# Mutating a minibinder against an MD-2-related lipid-recognition protein

The starting design was a 68-residue minibinder that laid two helices against its target, an MD-2-related lipid-recognition domain-containing protein from Cellia. All structures and binding outcomes described here were computed, and none was tested by experiment.

Target sequence, possibly one domain of the protein: MIVHRCLVSLILFELFYSPASIAKIIPILDRVEATFDSKLSNSSFVLDPDKSHNQTRRYYPTFTLSFNTFRTVNEAWLHAKVLMATKKGLPNLPIFDSTVNFCDLLSHPQKYHLVSLVFYEIRRYGPVPKCPVPPGVYSYSKASLKQIQLPSFLSESDFVVEIEGFTGSAREKFCLLKLYGSLKRI

Starting binder sequence: MRRRRRRRRRRKWEEFVQYFREAVSVFLLILAAEADDGPSPDKILEKLREFIKYMIELFLEFLWRMRR

Predicted complex (target, then binder):
């Protein structure tokens, strides 16, 4: 009986206090393809250039996101897909495929779990509007996902994030984003 | 006042349950994809350990938030 209690305690210690519990997995973006409808906004999503002359300074790239909307945004929808690379010769694994109500995300981000992890990090770098979002410039400069708390059971792998944005009651497409990168354990 | 507190606790529970389902779904998809190539039992056990650890940490954080 005492030996079994000690064994269970050792197992629980290994689960909670093992070195693996301090490792985390973070996304590193390496390419961004962004298209915005110029009739609806003057917007951009770019990977910041690496101005370092030393390879070690490019360890964690940042990105800059700017929205300059010409109209009030009363409703918007984001169709997001996250695809993870698998073994050679197999199709990419869709680990997330969902449509997110943008205005609901702005007011109740906690409802959108994995999306909220990214949202909370990005909003640290710029303003957080409320719907209806007034026309204007909303900028998130040199944003970083280095501190994101992704699930630790994710594998190191390449990924693609595909996002289509729709606005208005007619669901007019206003953007198409493709984000390429890799998950790294650090 | 009591209704607000009960409603808030129920909402927090519902949000946790939804997050739990998402994490389980992602884990099962990853595990299935890795199993198709004939994975070693050691790699499966390691992946399961990481998942259980993540889910326990998530639940403990949820319990801590429920006290507040």
């Amino acid at each position: 009986m005492i030996v079994h209690r000690c064994l269970v305690s050792l197992i629980l210690f290994e689960l909670f206090y093992s070195p693996a519990s301090i490792a985390k997995i973070i996304p590193i973006l390496d390419r961004v393809e962004a298209t915005f409808d110029s009739k609806l906004s003057n917007s951009s999503f770019v990977l910041d250039p690496d101005k370092s002359h030393n390879q070690t300074r490019r360890y964690y790239p940042t990105f800059t996101l700017s929205f300059n909307t010409f109209r009030t945004v009363n409703e918007a929808w984001l169709h997001a897909k996250v695809l993870m690379a698998t073994k050679k010769g197999l199709p990419n694994l869709p680990i997330f495929d969902s449509t997110v109500n943008f205005c609901d995300l702005l007011s109740h981000p906690q409802k959108y779990h994995l999306v909220s992890l990214v949202f909370y990090e990005i909003r640290r770098y710029g303003p957080v509007p409320k719907c209806p979002v007034p026309p204007g410039v909303y900028s998130y400069s040199k944003a970083s996902l280095k501190q994101i708390q992704l699930p630790s059971f994710l594998s190191e792998s390449d990924f693609v994030v595909e996002i289509e944005g729709f606005t208005g009651s007619a669901r007019e497409k206003f953007c198409l984003l493709k984000l390429y990168g890799s998950l790294k354990r650090i | 006042m009591r209704r607000r507190r009960r409603r808030r606790r129920r909402r927090k529970w519902e949000e946790f349950v939804q997050y739990f389902r998402e994490a389980v779904s992602v884990f099962l998809l990853i595990l299935a994809a890795e199993a198709d190539d004939g994975p070693s039992p050691d790699k499966i056990l390691e992946k399961l350990r990481e998942f259980i650890k993540y889910m326990i940490e998530l639940f403990l954080e949820f319990l801590w938030r429920m006290r507040r």

Binder V26, F27 and I30 from helix 1 and E50, F51 and Y54 from helix 2 gathered around F153, in a target loop. Binder E34 and K47 hydrogen-bonded to target S155, and K47 also to the backbone of target F153. Elsewhere, binder Y19 rested on target H113, binder D37 formed a salt bridge with target K87, and helix 2 touched target F16, S18 and S21.

Each mutant was made from the best design so far, called the template, and compared with it.

## K53M

Binder K53, on helix 2, lay against target F16 and S21. By prediction, the K53M mutant should bind the target more avidly than the starting design, and it became the template. The methionine made no steady contact, and binder I56 left target F16. However, binder Y19 gained a hydrogen bond to the backbone of target Q110, and binder E50 a salt bridge with target R185. The benefit was probably indirect.

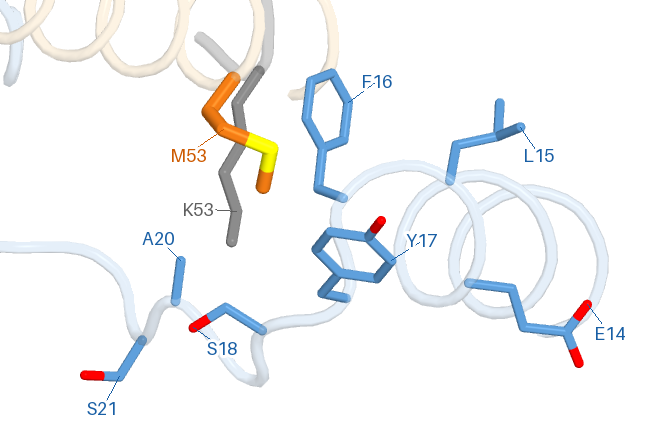
K53M near target F16, S18 and S21, with the old side chain gray, the new one orange and target residues blue. In every panel, a dashed line is a polar contact in that particular model; the text counts only contacts that most of the models share.

## Y54F

In the template, binder Y54 hydrogen-bonded to target H113 and pressed against target P151 and F153. The binder bearing Y54F underperformed the template in the prediction. Phenylalanine kept the ring contacts but lacked the hydroxyl for the hydrogen bond, a possible cause of the decline. Binder Y19 also traded its bond to target Q110 for contact with target L114.

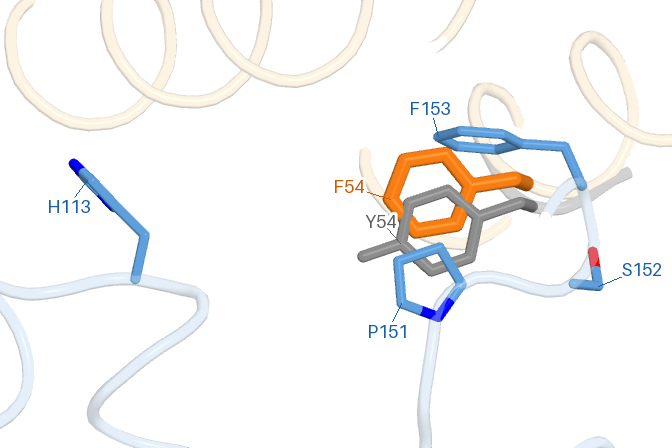
Y54F beside target H113, P151 and F153.

## Q18G

Binder Q18, on helix 1, hydrogen-bonded to the backbone of target K111. Computationally, the binder carrying Q18G bound comparably to the template, which was retained. Glycine only grazed target H113, and the bonds from binder Y19 and Y54 to target Q110 and H113 disappeared. These bonds seemed dispensable here, so their loss may not fully explain Y54F.

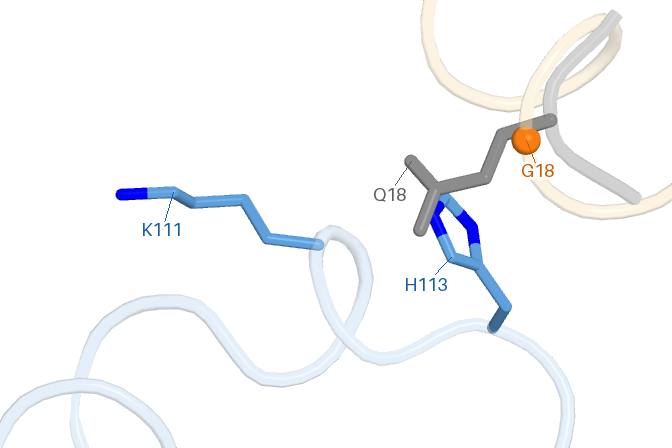
Q18G beside target K111 and H113.

## Q18Y

The same glutamine, bonded to the backbone of target K111, was next replaced by tyrosine. The Q18Y mutant was expected to bind less avidly than the template. The ring settled against target H113, and binder E22 met target F96. Since glycine had been tolerated, the added bulk was a likelier cause than the missing hydrogen bond.

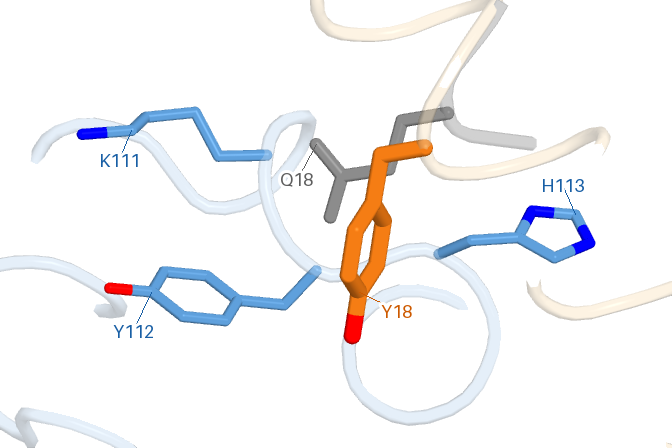
Q18Y beside target K111, Y112 and H113.

## Y54L

Leucine replaced binder Y54, which linked target H113 with P151 and F153. The binder bearing Y54L was predicted to fall far short of the template. It could not be placed reliably on the target, so its contacts were unknown. Phenylalanine had cost less, suggesting that a flat aromatic ring offered something that hydrophobicity alone did not.

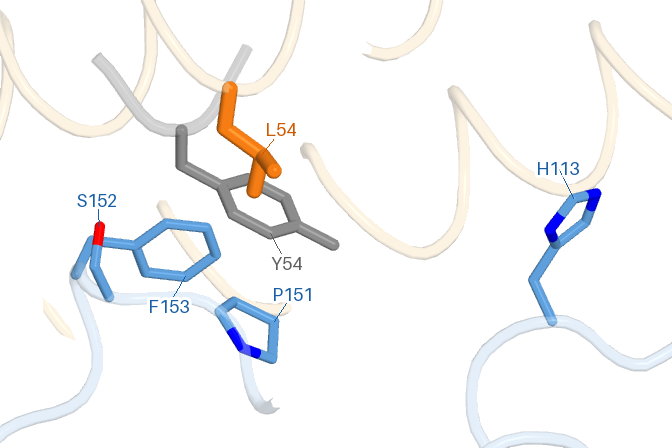
Y54L with target H113, P151 and F153.

## F27Y

Binder F27, on helix 1, leaned on target F153. Computationally, the binder carrying F27Y bound about as well as the template, and the mutation was not kept. Tyrosine preserved the contact. Binder E22 and L58 reached target F96 and H113, respectively, while binder I30 and K47 ceased packing against target F153. These gains and losses may have cancelled.

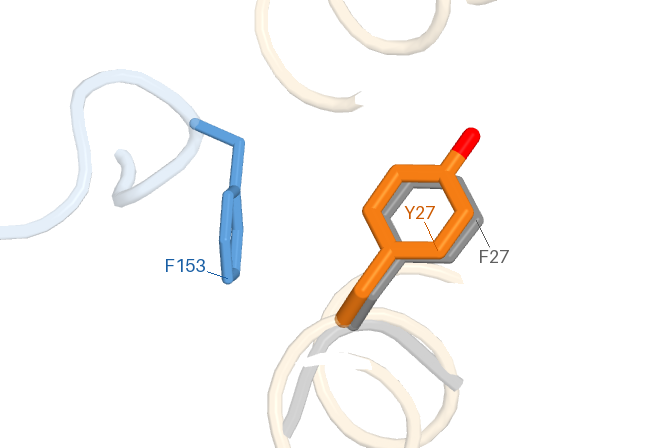
F27Y beside target F153.

## E34Q

Binder E34, on helix 1, accepted a hydrogen bond from target S155. By prediction, the E34Q mutant should bind less avidly than the template. Glutamine scarcely reached the serine, and binder Y54 lost its bond to target H113. The two side chains are similar in size, so the charged carboxylate was probably the better acceptor.

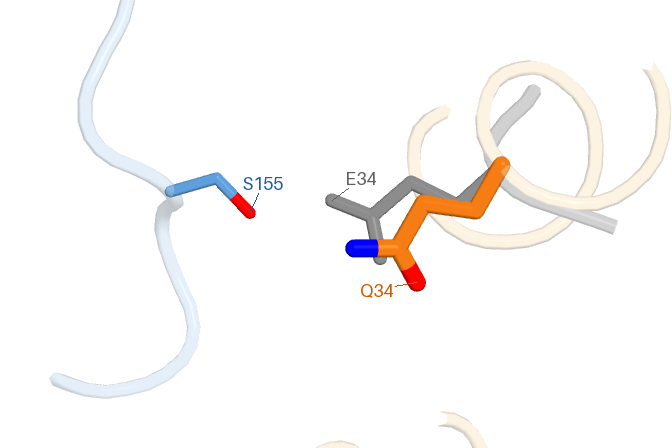
E34Q beside target S155.

## Y54V

Valine was substituted for binder Y54, the partner of target H113, P151 and F153. The binder bearing Y54V underperformed the template by a wide predicted margin. No dependable binding arrangement emerged. Like leucine, valine lacks a ring, which strengthened the inference that this position needed an aromatic residue.

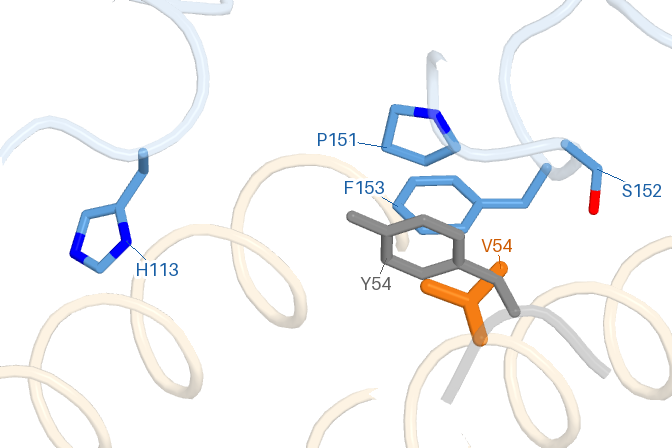
Y54V with target H113, P151 and F153.

## R49V

Binder R49, on helix 2, touched target F16 and A20 and hydrogen-bonded to target S18. Computationally, the binder carrying R49V bound comparably to the template, which stayed in place. Valine made no lasting contact with the target, so the arginine's interactions had apparently contributed little.

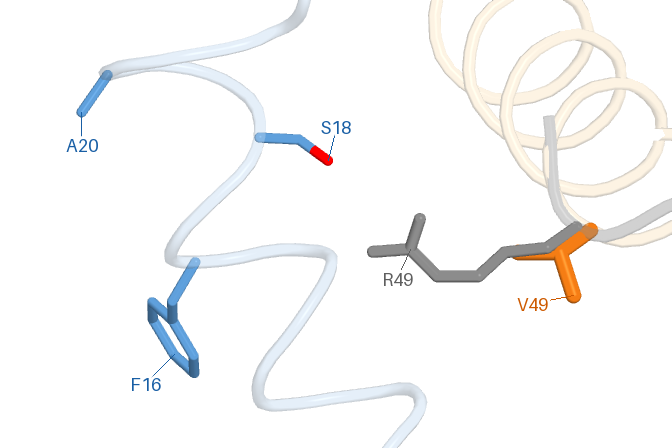
R49V near target F16, S18 and A20.

## F27I

Isoleucine replaced the ring of binder F27, which lay against target F153. The F27I mutant was expected to bind much as the template did, and it was not carried forward. Isoleucine maintained the contact. Together with F27Y, this suggested that position 27 could use a sizeable hydrophobic surface, whether aromatic or not.

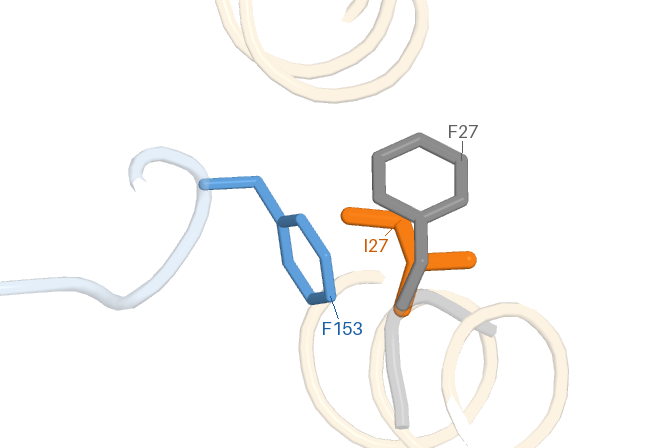
F27I beside target F153.

## V26L

Binder V26, on helix 1, packed against target F153 alone. The binder bearing V26L outperformed the template in the prediction and replaced it, now carrying both K53M and V26L. Leucine reached target I95 and L154 as well as F153, although binder I30 lost its contact with that ring. The longer side chain probably filled hydrophobic space between the target's strand and loop. Leucine also generally suits helices better than valine.

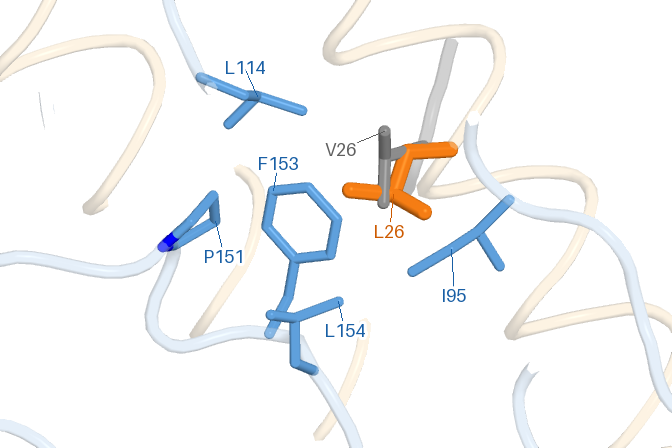
V26L among target I95, F153 and L154.

## E22M

Binder E22, on helix 1, only brushed target H113 and L114. Computationally, the binder carrying E22M bound unfavorably compared with the template. Methionine engaged target L114, but the binder shifted. Binder Y19 and Y54 lost their hydrogen bonds, and binder M53 lost a contact with target F16 present in this template. The new contact seemingly came at the expense of the overall fit.

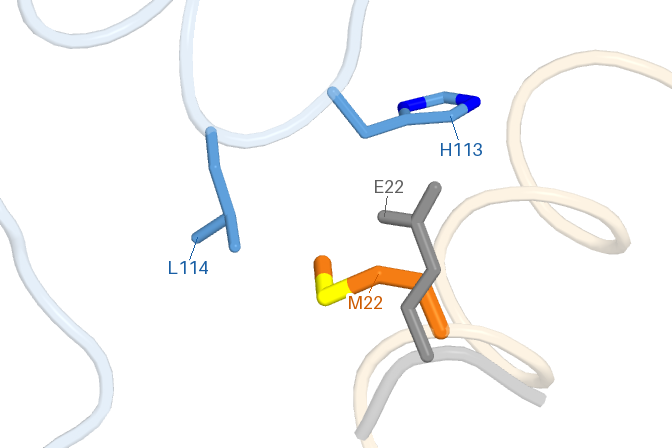
E22M beside target H113 and L114.

## E50D

Binder E50, on helix 2, touched target F153 and formed a salt bridge with target R185. By prediction, the E50D mutant should bind about as avidly as the template, which was retained. The shorter aspartate lost the salt bridge but stayed against target F153, and its backbone hydrogen-bonded to target S152. Either the new bond compensated or the salt bridge had been worth little.

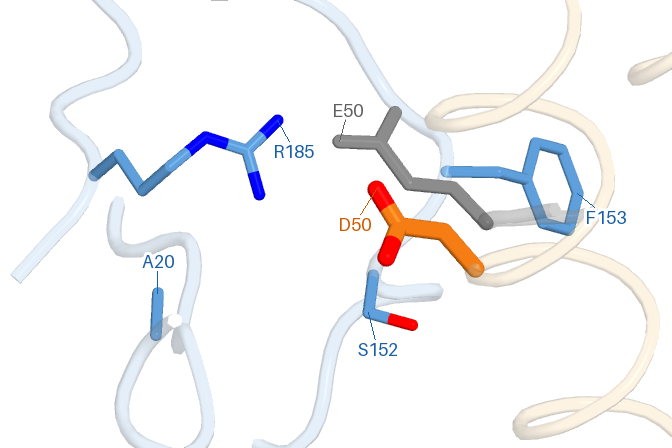
E50D near target S152, F153 and R185.

## A23N

Binder A23, on helix 1, made only glancing contact with target F153. The binder bearing A23N was predicted to outperform the template, and the mutation joined K53M and V26L. Asparagine packed against target F153 and hydrogen-bonded to target H113, while binder Y54 gave up its bond to that histidine and binder M53 left target F16. The gain plausibly came from one modest side chain engaging both the target's loop and its helix.

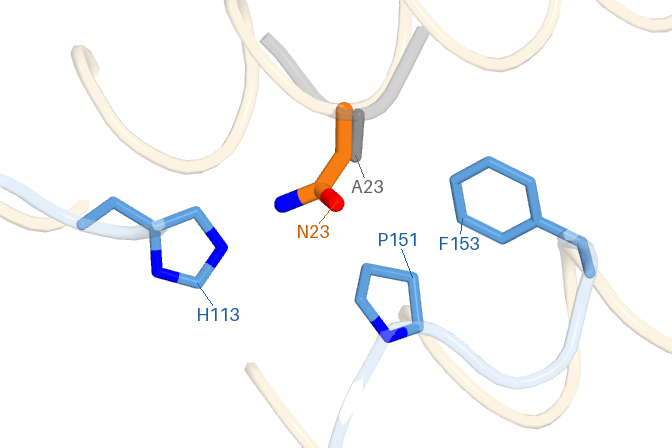
A23N among target H113, P151 and F153.

## F51P

Binder F51, within helix 2, rested on target F153. Computationally, the binder carrying F51P bound very unfavorably compared with the template. The prediction gave no trustworthy placement. Proline removed the aromatic ring and, lacking a backbone NH, probably disrupted the helix. This mutant could not separate the two effects.

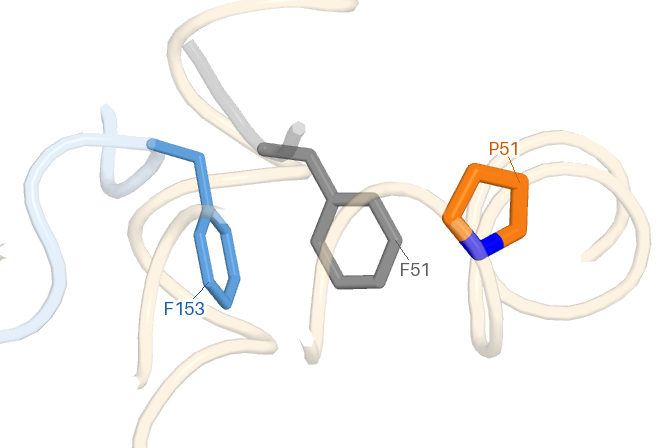
F51P laid onto the earlier design's pose, beside target F153.

## L29Q

Binder L29, on helix 1, lay against L93 in a target strand. The L29Q mutant was expected to bind less avidly than the template. Glutamine merely skimmed target L93, P94 and I95, although binder I30 and K47 gained packing against target F153. A polar amide was probably a poor match for this nonpolar stretch.

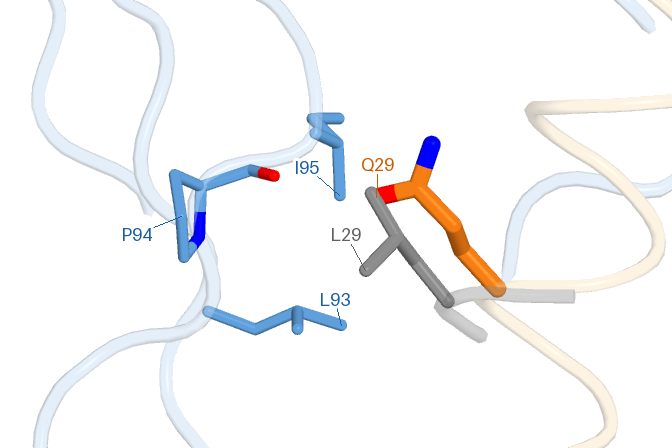
L29Q beside target L93, P94 and I95.

## A23N, V26L and K53M together

The best design carried these three mutations. Its interface was modelled with confidence, and its predicted binding was far better than that of the starting design.

Final binder sequence: MRRRRRRRRRRKWEEFVQYFRENVSLFLLILAAEADDGPSPDKILEKLREFIMYMIELFLEFLWRMRR

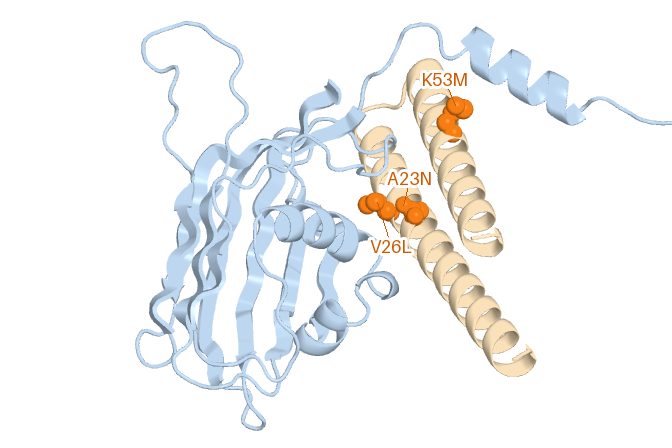
The final complex, with the target pale blue, the binder pale orange and the side chains changed by A23N, V26L and K53M as orange spheres.

The predictions favored a binder that surrounded target F153, here with N23, L26, F27, E50, F51 and Y54. They preferred an aromatic ring at binder position 54, tyrosine above phenylalanine, and asparagine over alanine at 23, within reach of target H113. Leucines at binder positions 26 and 29 suited the nonpolar surface of target L93, I95 and L154, while glutamate at binder position 34 suited target S155. Methionine was preferred to lysine at binder position 53, without a consistent contact to explain it. Binder Y19, I30, D37 and K47 also lined the interface but were never varied.

Binder position 27 tolerated tyrosine or isoleucine, 49 valine, 50 aspartate and 18 glycine. The predictions disfavored tyrosine at 18, methionine at 22 and glutamine at 29 or 34. They weighed most heavily against an aliphatic side chain at 54 and a proline in place of F51.